# Mutations in a nanobody directed at a thioredoxin family protein

The target was a thioredoxin family protein from Alcaligenaceae, possibly one domain of a longer chain.

Target sequence: MLIQNPSHHASTIANKLHDPDVWLVACYCAQWCGTCKEYFDAFKELSHRFPKHLFVWVDIEDDPELLDDIDIENFPTLLIQIEGKNHFFGTMLPYISHLERILQSIRPTDPARPDGPAAFTRLIQQA

The site consisted mostly of loops, combining aromatic and aliphatic residues (W32, I60, I72, F75) with many acidic ones (E61, D62, D69, D71, E73), beside the helical P64. The binder was a 113-residue nanobody, numbered sequentially rather than by an antibody scheme.

Starting sequence: QVQLQESGGGLVQAGGSLRLSCAASGNTSFIRGMGWYRQAPGKEREFVAAIFRLGSTYYADSVKGRFTISRDNAKNTVYLQMNSLKPEDTAVYYCASISREYWGQGTQVTVSS

The predicted pose of the binder on its target:
Amino acid sequence: MLIQNPSHHASTIANKLHDPDVWLVACYCAQWCGTCKEYFDAFKELSHRFPKHLFVWVDIEDDPELLDDIDIENFPTLLIQIEGKNHFFGTMLPYISHLERILQSIRPTDPARPDGPAAFTRLIQQA
Amino acid sequence: QVQLQESGGGLVQAGGSLRLSCAASGNTSFIRGMGWYRQAPGKEREFVAAIFRLGSTYYADSVKGRFTISRDNAKNTVYLQMNSLKPEDTAVYYCASISREYWGQGTQVTVSS
Repeated sequence: MLIQNPSHHASTIANKLHDPDVWLVACYCAQWCGTCKEYFDAFKELSHRFPKHLFVWVDIEDDPELLDDIDIENFPTLLIQIEGKNHFFGTMLPYISHLERILQSIRPTDPARPDGPAAFTRLIQQA
Repeated sequence: QVQLQESGGGLVQAGGSLRLSCAASGNTSFIRGMGWYRQAPGKEREFVAAIFRLGSTYYADSVKGRFTISRDNAKNTVYLQMNSLKPEDTAVYYCASISREYWGQGTQVTVSS
């Protein structure tokens, strides 16, 4: 499931992420960035291959509150959260196979990362 | 609140140069970056350039190599150096925060052939 304009779908996102088996896969991008334009279709296609998880496209101009207090200046930047905890956060080369491999390699029991944005459900309630 | 004020627009011959300024005042600590947009008569407003808080810069394809965005943090001012101007660069140029929450009033740039 892919959501664009996440601030317009806050209740849907919160309901989906209440299930601990549903992972958040968010991509931070800007509409005027050519790399983002190339990456979007592949990100959407990948979302169909992981139908249990919630894929979210975050435009940094439209939904700036979803960046938390973090400066995201390079695109695409990916965030993977499991039960509101960060399991991946970083800028990625715009090759969808890299994201696919990360999604296939993460174990929910792996230690959460020490930094990155707060839980996405918390950020979207603030928007 | 943040106030943005553009200056530096005017009339210039094709091939000429102009430097636009955008002075920011108010509570600017929450601004992630600043950008320039332009709107020609009868067209939609379009992105020109952006500079982010950590220094990353971006340009529309139509202006790459001709325009340079920079800033002076001490003055809370962002600049757009426009070189090799073309008649198609004629527009009202707006300064804005990256979130597009704050906008300046606009400054007219007219490039004559």

All structures and binding effects described here were computed, not measured. Each mutant was compared with the parent sequence, meaning the best design up to that point.

## 1. I98→W

With I98→W in CDR3, predicted affinity fell sharply. The isoleucine had only grazed target I60 and E61, yet the mutant could not be placed reliably on the target. The bulky indole may have lacked room.

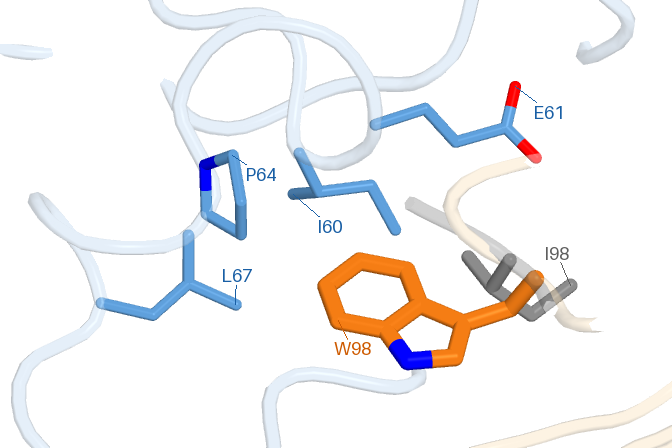
I98→W near target I60, E61, P64 and L67, with the old side chain gray, the new one orange and target residues blue. Each close-up shows one of several predicted models, with close polar atoms joined by dashes; the description keeps to bonds found in a majority of the models.

## 2. R32→K and S99→N

The double mutant R32→K (CDR1) and S99→N (CDR3) was predicted to bind much more weakly. Binder R32 had hydrogen-bonded to the target backbone at P64, D68 and I70 and leaned on L67, while S99 had rested against P64. No dependable binding mode emerged, and the two mutations' effects could not be separated.

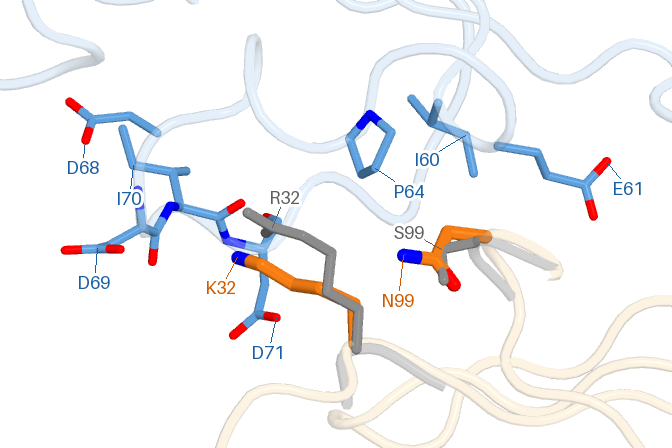
R32→K and S99→N laid onto the parent pose, near target I60, E61, P64 and D68 to D71.

## 3. F52→T

The modelled interface deteriorated severely with F52→T in CDR2. The phenyl ring had lain against target W32, I60 and E73. Threonine is probably too small and polar to cover that surface, and the mutant's position was left uncertain.

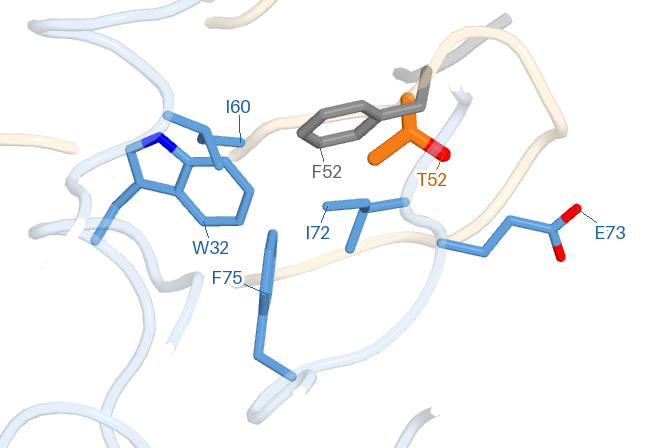
F52→T near target W32, I60, I72, E73 and F75.

## 4. I98→P

I98→P made the modelled interaction far weaker, with no well-defined complex. Proline restricts the backbone and removes an amide hydrogen, which could distort CDR3. Together with the tryptophan mutant, this suggested that I98 mattered more than its light contact with target I60 and E61 implied.

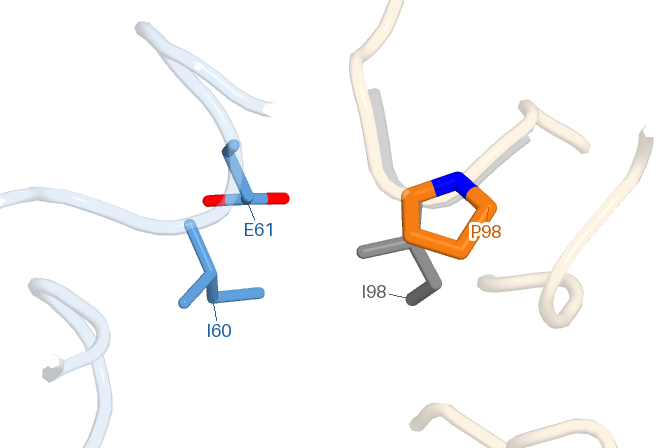
I98→P laid onto the parent pose, near target I60 and E61.

## 5. Y58→S

Predicted affinity dropped steeply with Y58→S in CDR2. The tyrosine had nestled against target W32 and F75 and hydrogen-bonded to the backbone of E73. Serine keeps a hydroxyl but lacks the ring and its reach, which may explain why no reliable placement was found.

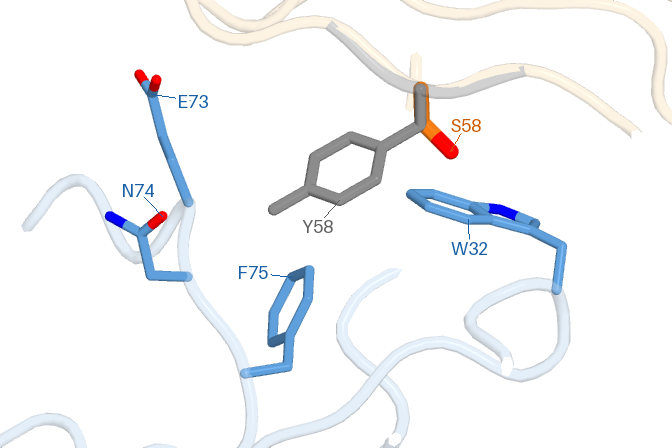
Y58→S laid onto the parent pose, near target W32, E73, N74 and F75.

## 6. Y58→N

Y58→N was likewise predicted to bind far more weakly, and its binding mode was unresolved. Asparagine can form hydrogen bonds but offers little surface to target W32 and F75. Both substitutions pointed to a need for the aromatic ring.

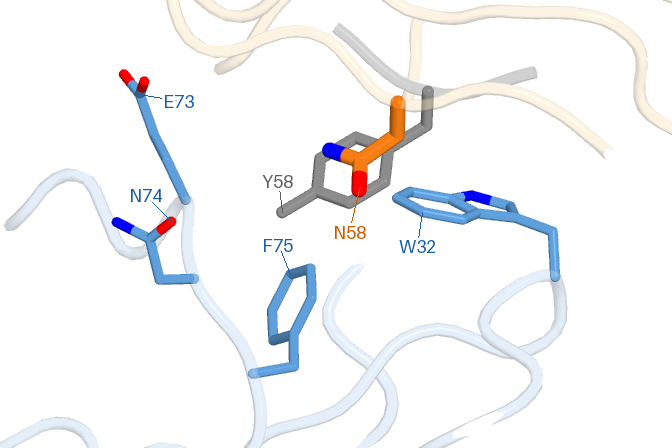
Y58→N near target W32, E73, N74 and F75.

## 7. G33→I

With G33→I in CDR1, predicted affinity rose. The glycine had made no consistent contact, and the isoleucine only brushed target I60, but neighbouring contacts shifted. Binder A50 met target W32, and F52 exchanged I60 for I72 and F75, while R32 lost its contact with L67 and its hydrogen bond to the I70 backbone. The added bulk may have seated the nanobody better on the hydrophobic patch. This mutant became the parent sequence.

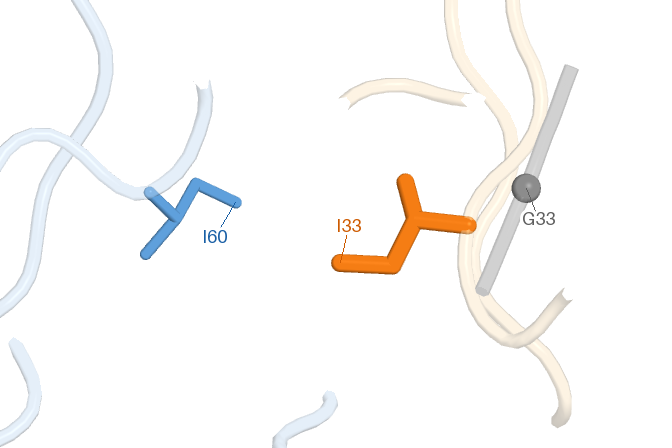
G33→I near target I60.

## 8. R32→K and S56→V

The modelled interface improved when R32→K was combined with S56→V in CDR2. In the parent sequence, R32 had touched target D69 and D71 and formed a salt bridge with D71. Lysine still touched D71 but paired with D69, also hydrogen-bonding to its backbone. Valine gave up the serine's hydrogen bonds to target E73 and settled against N74, and binder Y58 lost a hydrogen bond to the F75 backbone.

Neither mutation could be credited alone, although lysine at position 32 was evidently acceptable in this context. Both were carried forward.

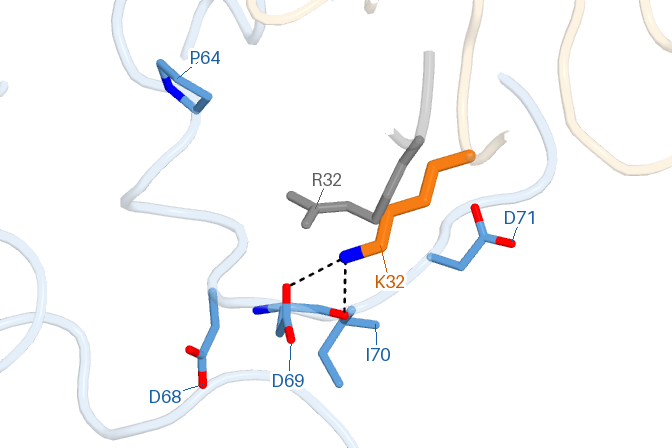
R32→K near target P64, D68, D69, I70 and D71.

## 9. L54→I

The CDR2 mutant L54→I was predicted to bind more tightly. Both side chains lay against target E73, so the contacts did not explain the gain. Branching closer to the backbone may have suited the loop. Isoleucine was kept in the parent sequence.

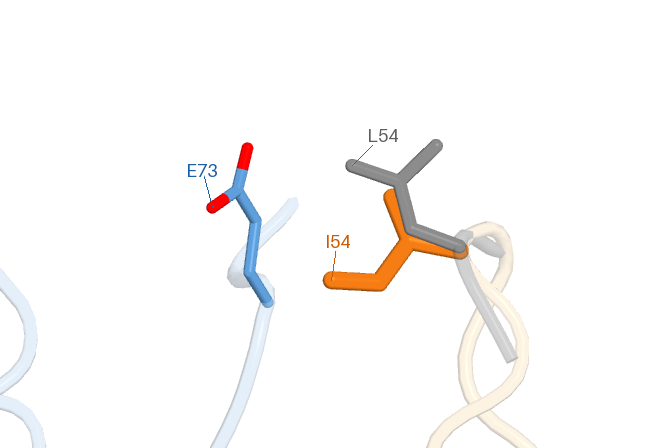
L54→I near target E73.

## 10. I54→R

The modelled interaction became much weaker with I54→R. In place of the contact with target E73, arginine formed a salt bridge with D69 and hydrogen bonds involving the backbone at D69 and D71. Meanwhile, binder K32 lost its bonds to D69, and R53 no longer rested against D71. The new charge appeared to compete for an acid that was already paired.

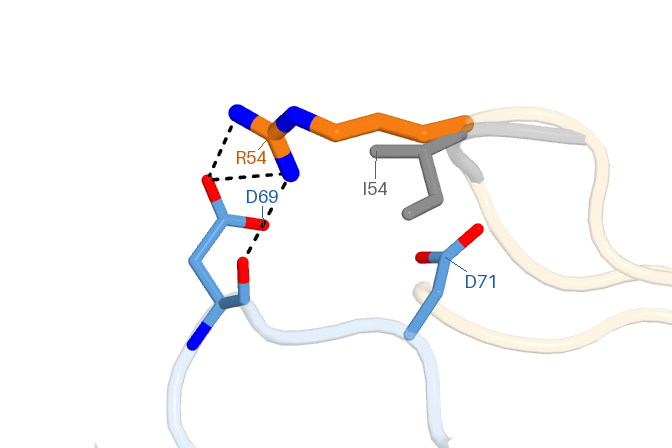
I54→R near target D69 and D71, with the old binder laid onto the new pose.

## 11. S99→N

On its own, S99→N left predicted affinity essentially unchanged. Asparagine sat against target P64 as serine had, and binder R100 traded a hydrogen bond to the E61 backbone for a salt bridge with that residue. Either small polar residue seemed acceptable here, and the parent sequence kept serine.

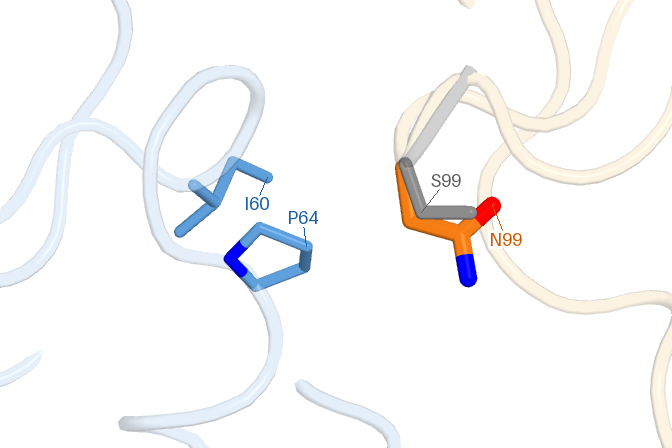
S99→N near target I60 and P64.

## 12. R100→K

The modelled interface neither improved nor deteriorated appreciably with R100→K in CDR3. Arginine had lain along target E61, hydrogen-bonded to its backbone and formed a salt bridge with D62. Lysine paired with E61 instead, and binder I98 lost contact with I60. A positive charge near these acids probably mattered more than its exact partner. Arginine was retained.

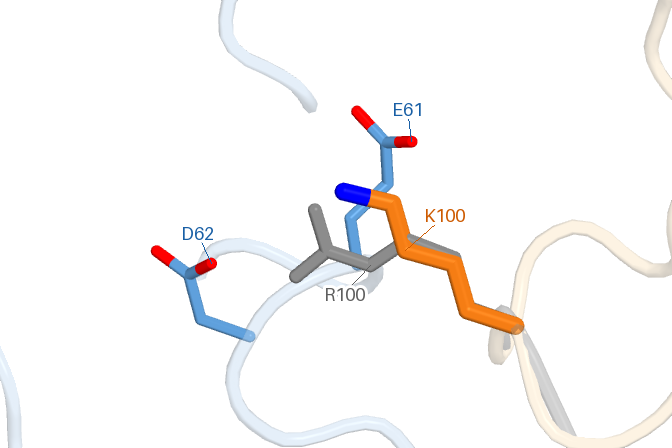
R100→K near target E61 and D62.

## 13. I54→G

Predicted affinity fell with I54→G. Glycine lost the contact with target E73, and the salt bridge between binder K32 and target D69 also disappeared. Removing the side chain may have loosened the loop as well as reducing the buried surface.

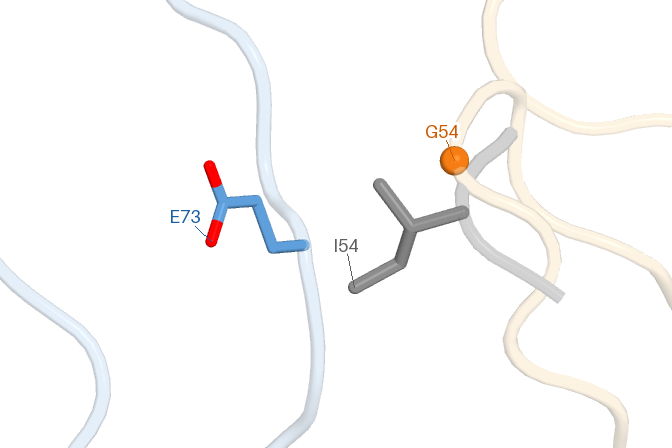
I54→G near target E73.

## 14. I54→V

I54→V was predicted to bind about as tightly as the parent sequence, which stayed unchanged. Valine preserved the contact with target E73. Its parity with isoleucine, which had outperformed leucine, suggested a preference for a β-branched hydrophobic residue.

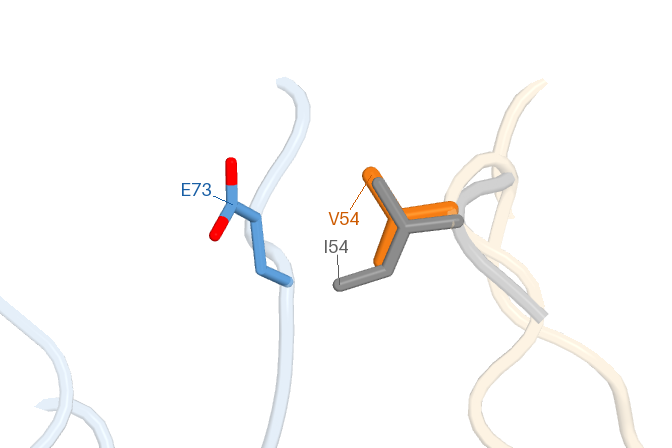
I54→V near target E73.

## 15. Y58→N

In the current parent sequence, Y58→N again weakened the modelled interaction greatly. The tyrosine had by then covered target W32, C33 and F75 and hydrogen-bonded to N74. Without it the complex was poorly defined, so the gains elsewhere had apparently not made the ring dispensable.

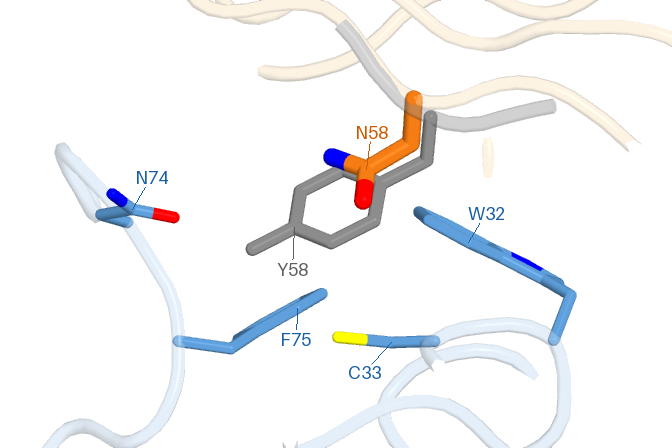
Y58→N near target W32, C33, N74 and F75.

## 16. F52→Y and S99→D

Combining F52→Y with S99→D lowered predicted affinity drastically and left no trustworthy placement. Binder F52 had fitted against target I72, E73, N74 and F75, and S99 against P64. The added hydroxyl may have crowded a snug site, or the aspartate may have been repelled by target E61 and D62. This mutant could not distinguish the two.

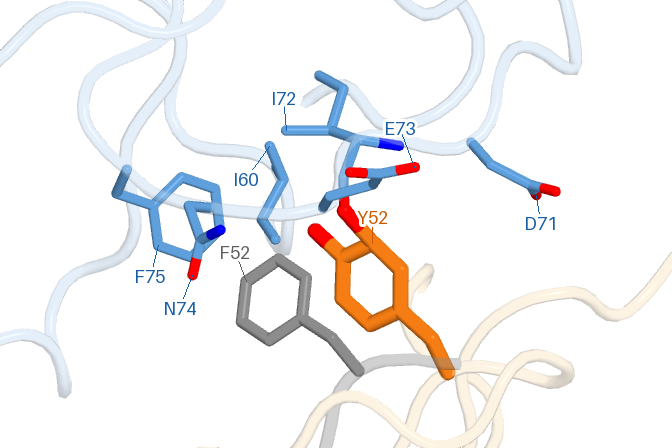
F52→Y near target I60, D71, I72, E73, N74 and F75.

## Final design and preferences of the site

The best design was mutant 9, carrying R32→K, G33→I, L54→I and S56→V. It was predicted to bind far more tightly than the starting nanobody, with a confidently modelled interface.

Final sequence: QVQLQESGGGLVQAGGSLRLSCAASGNTSFIKIMGWYRQAPGKEREFVAAIFRIGVTYYADSVKGRFTISRDNAKNTVYLQMNSLKPEDTAVYYCASISREYWGQGTQVTVSS

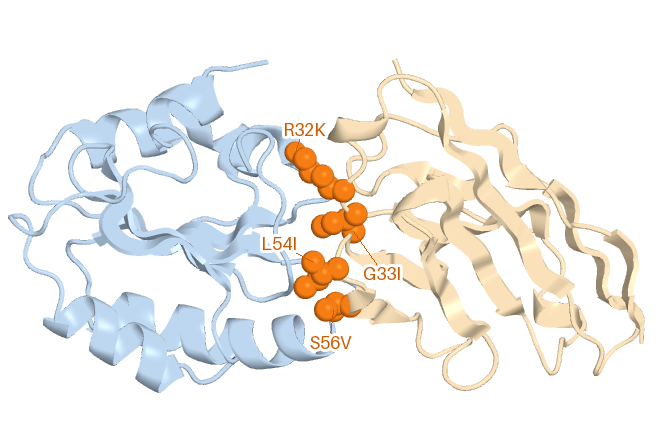
The final complex, with the target pale blue, the binder pale orange and side chains that differ from the start as orange spheres.

The predictions favored a hydrophobic centre, with binder F52 against target I72 to F75 and Y58 against W32, C33 and F75. Binder F47, A50 and I98 also met target W32, and I33 reached I72. Isoleucine or valine suited position 54 beside target E73, while valine at 56 was favored only as part of a pair.

Around this centre, the favored design matched the target's acids with positive charges: binder K32 with D69, R53 with D71, and arginine or lysine at 100 with D62 or E61. Framework Y37 added a hydrogen bond to target E61, and serine or asparagine served at 99 beside P64.

The predictions disfavored small polar residues at binder positions 52 and 58, tryptophan or proline at 98, and glycine or arginine at 54. Even on this acidic surface, an extra positive charge was unfavorable where it displaced an existing pairing.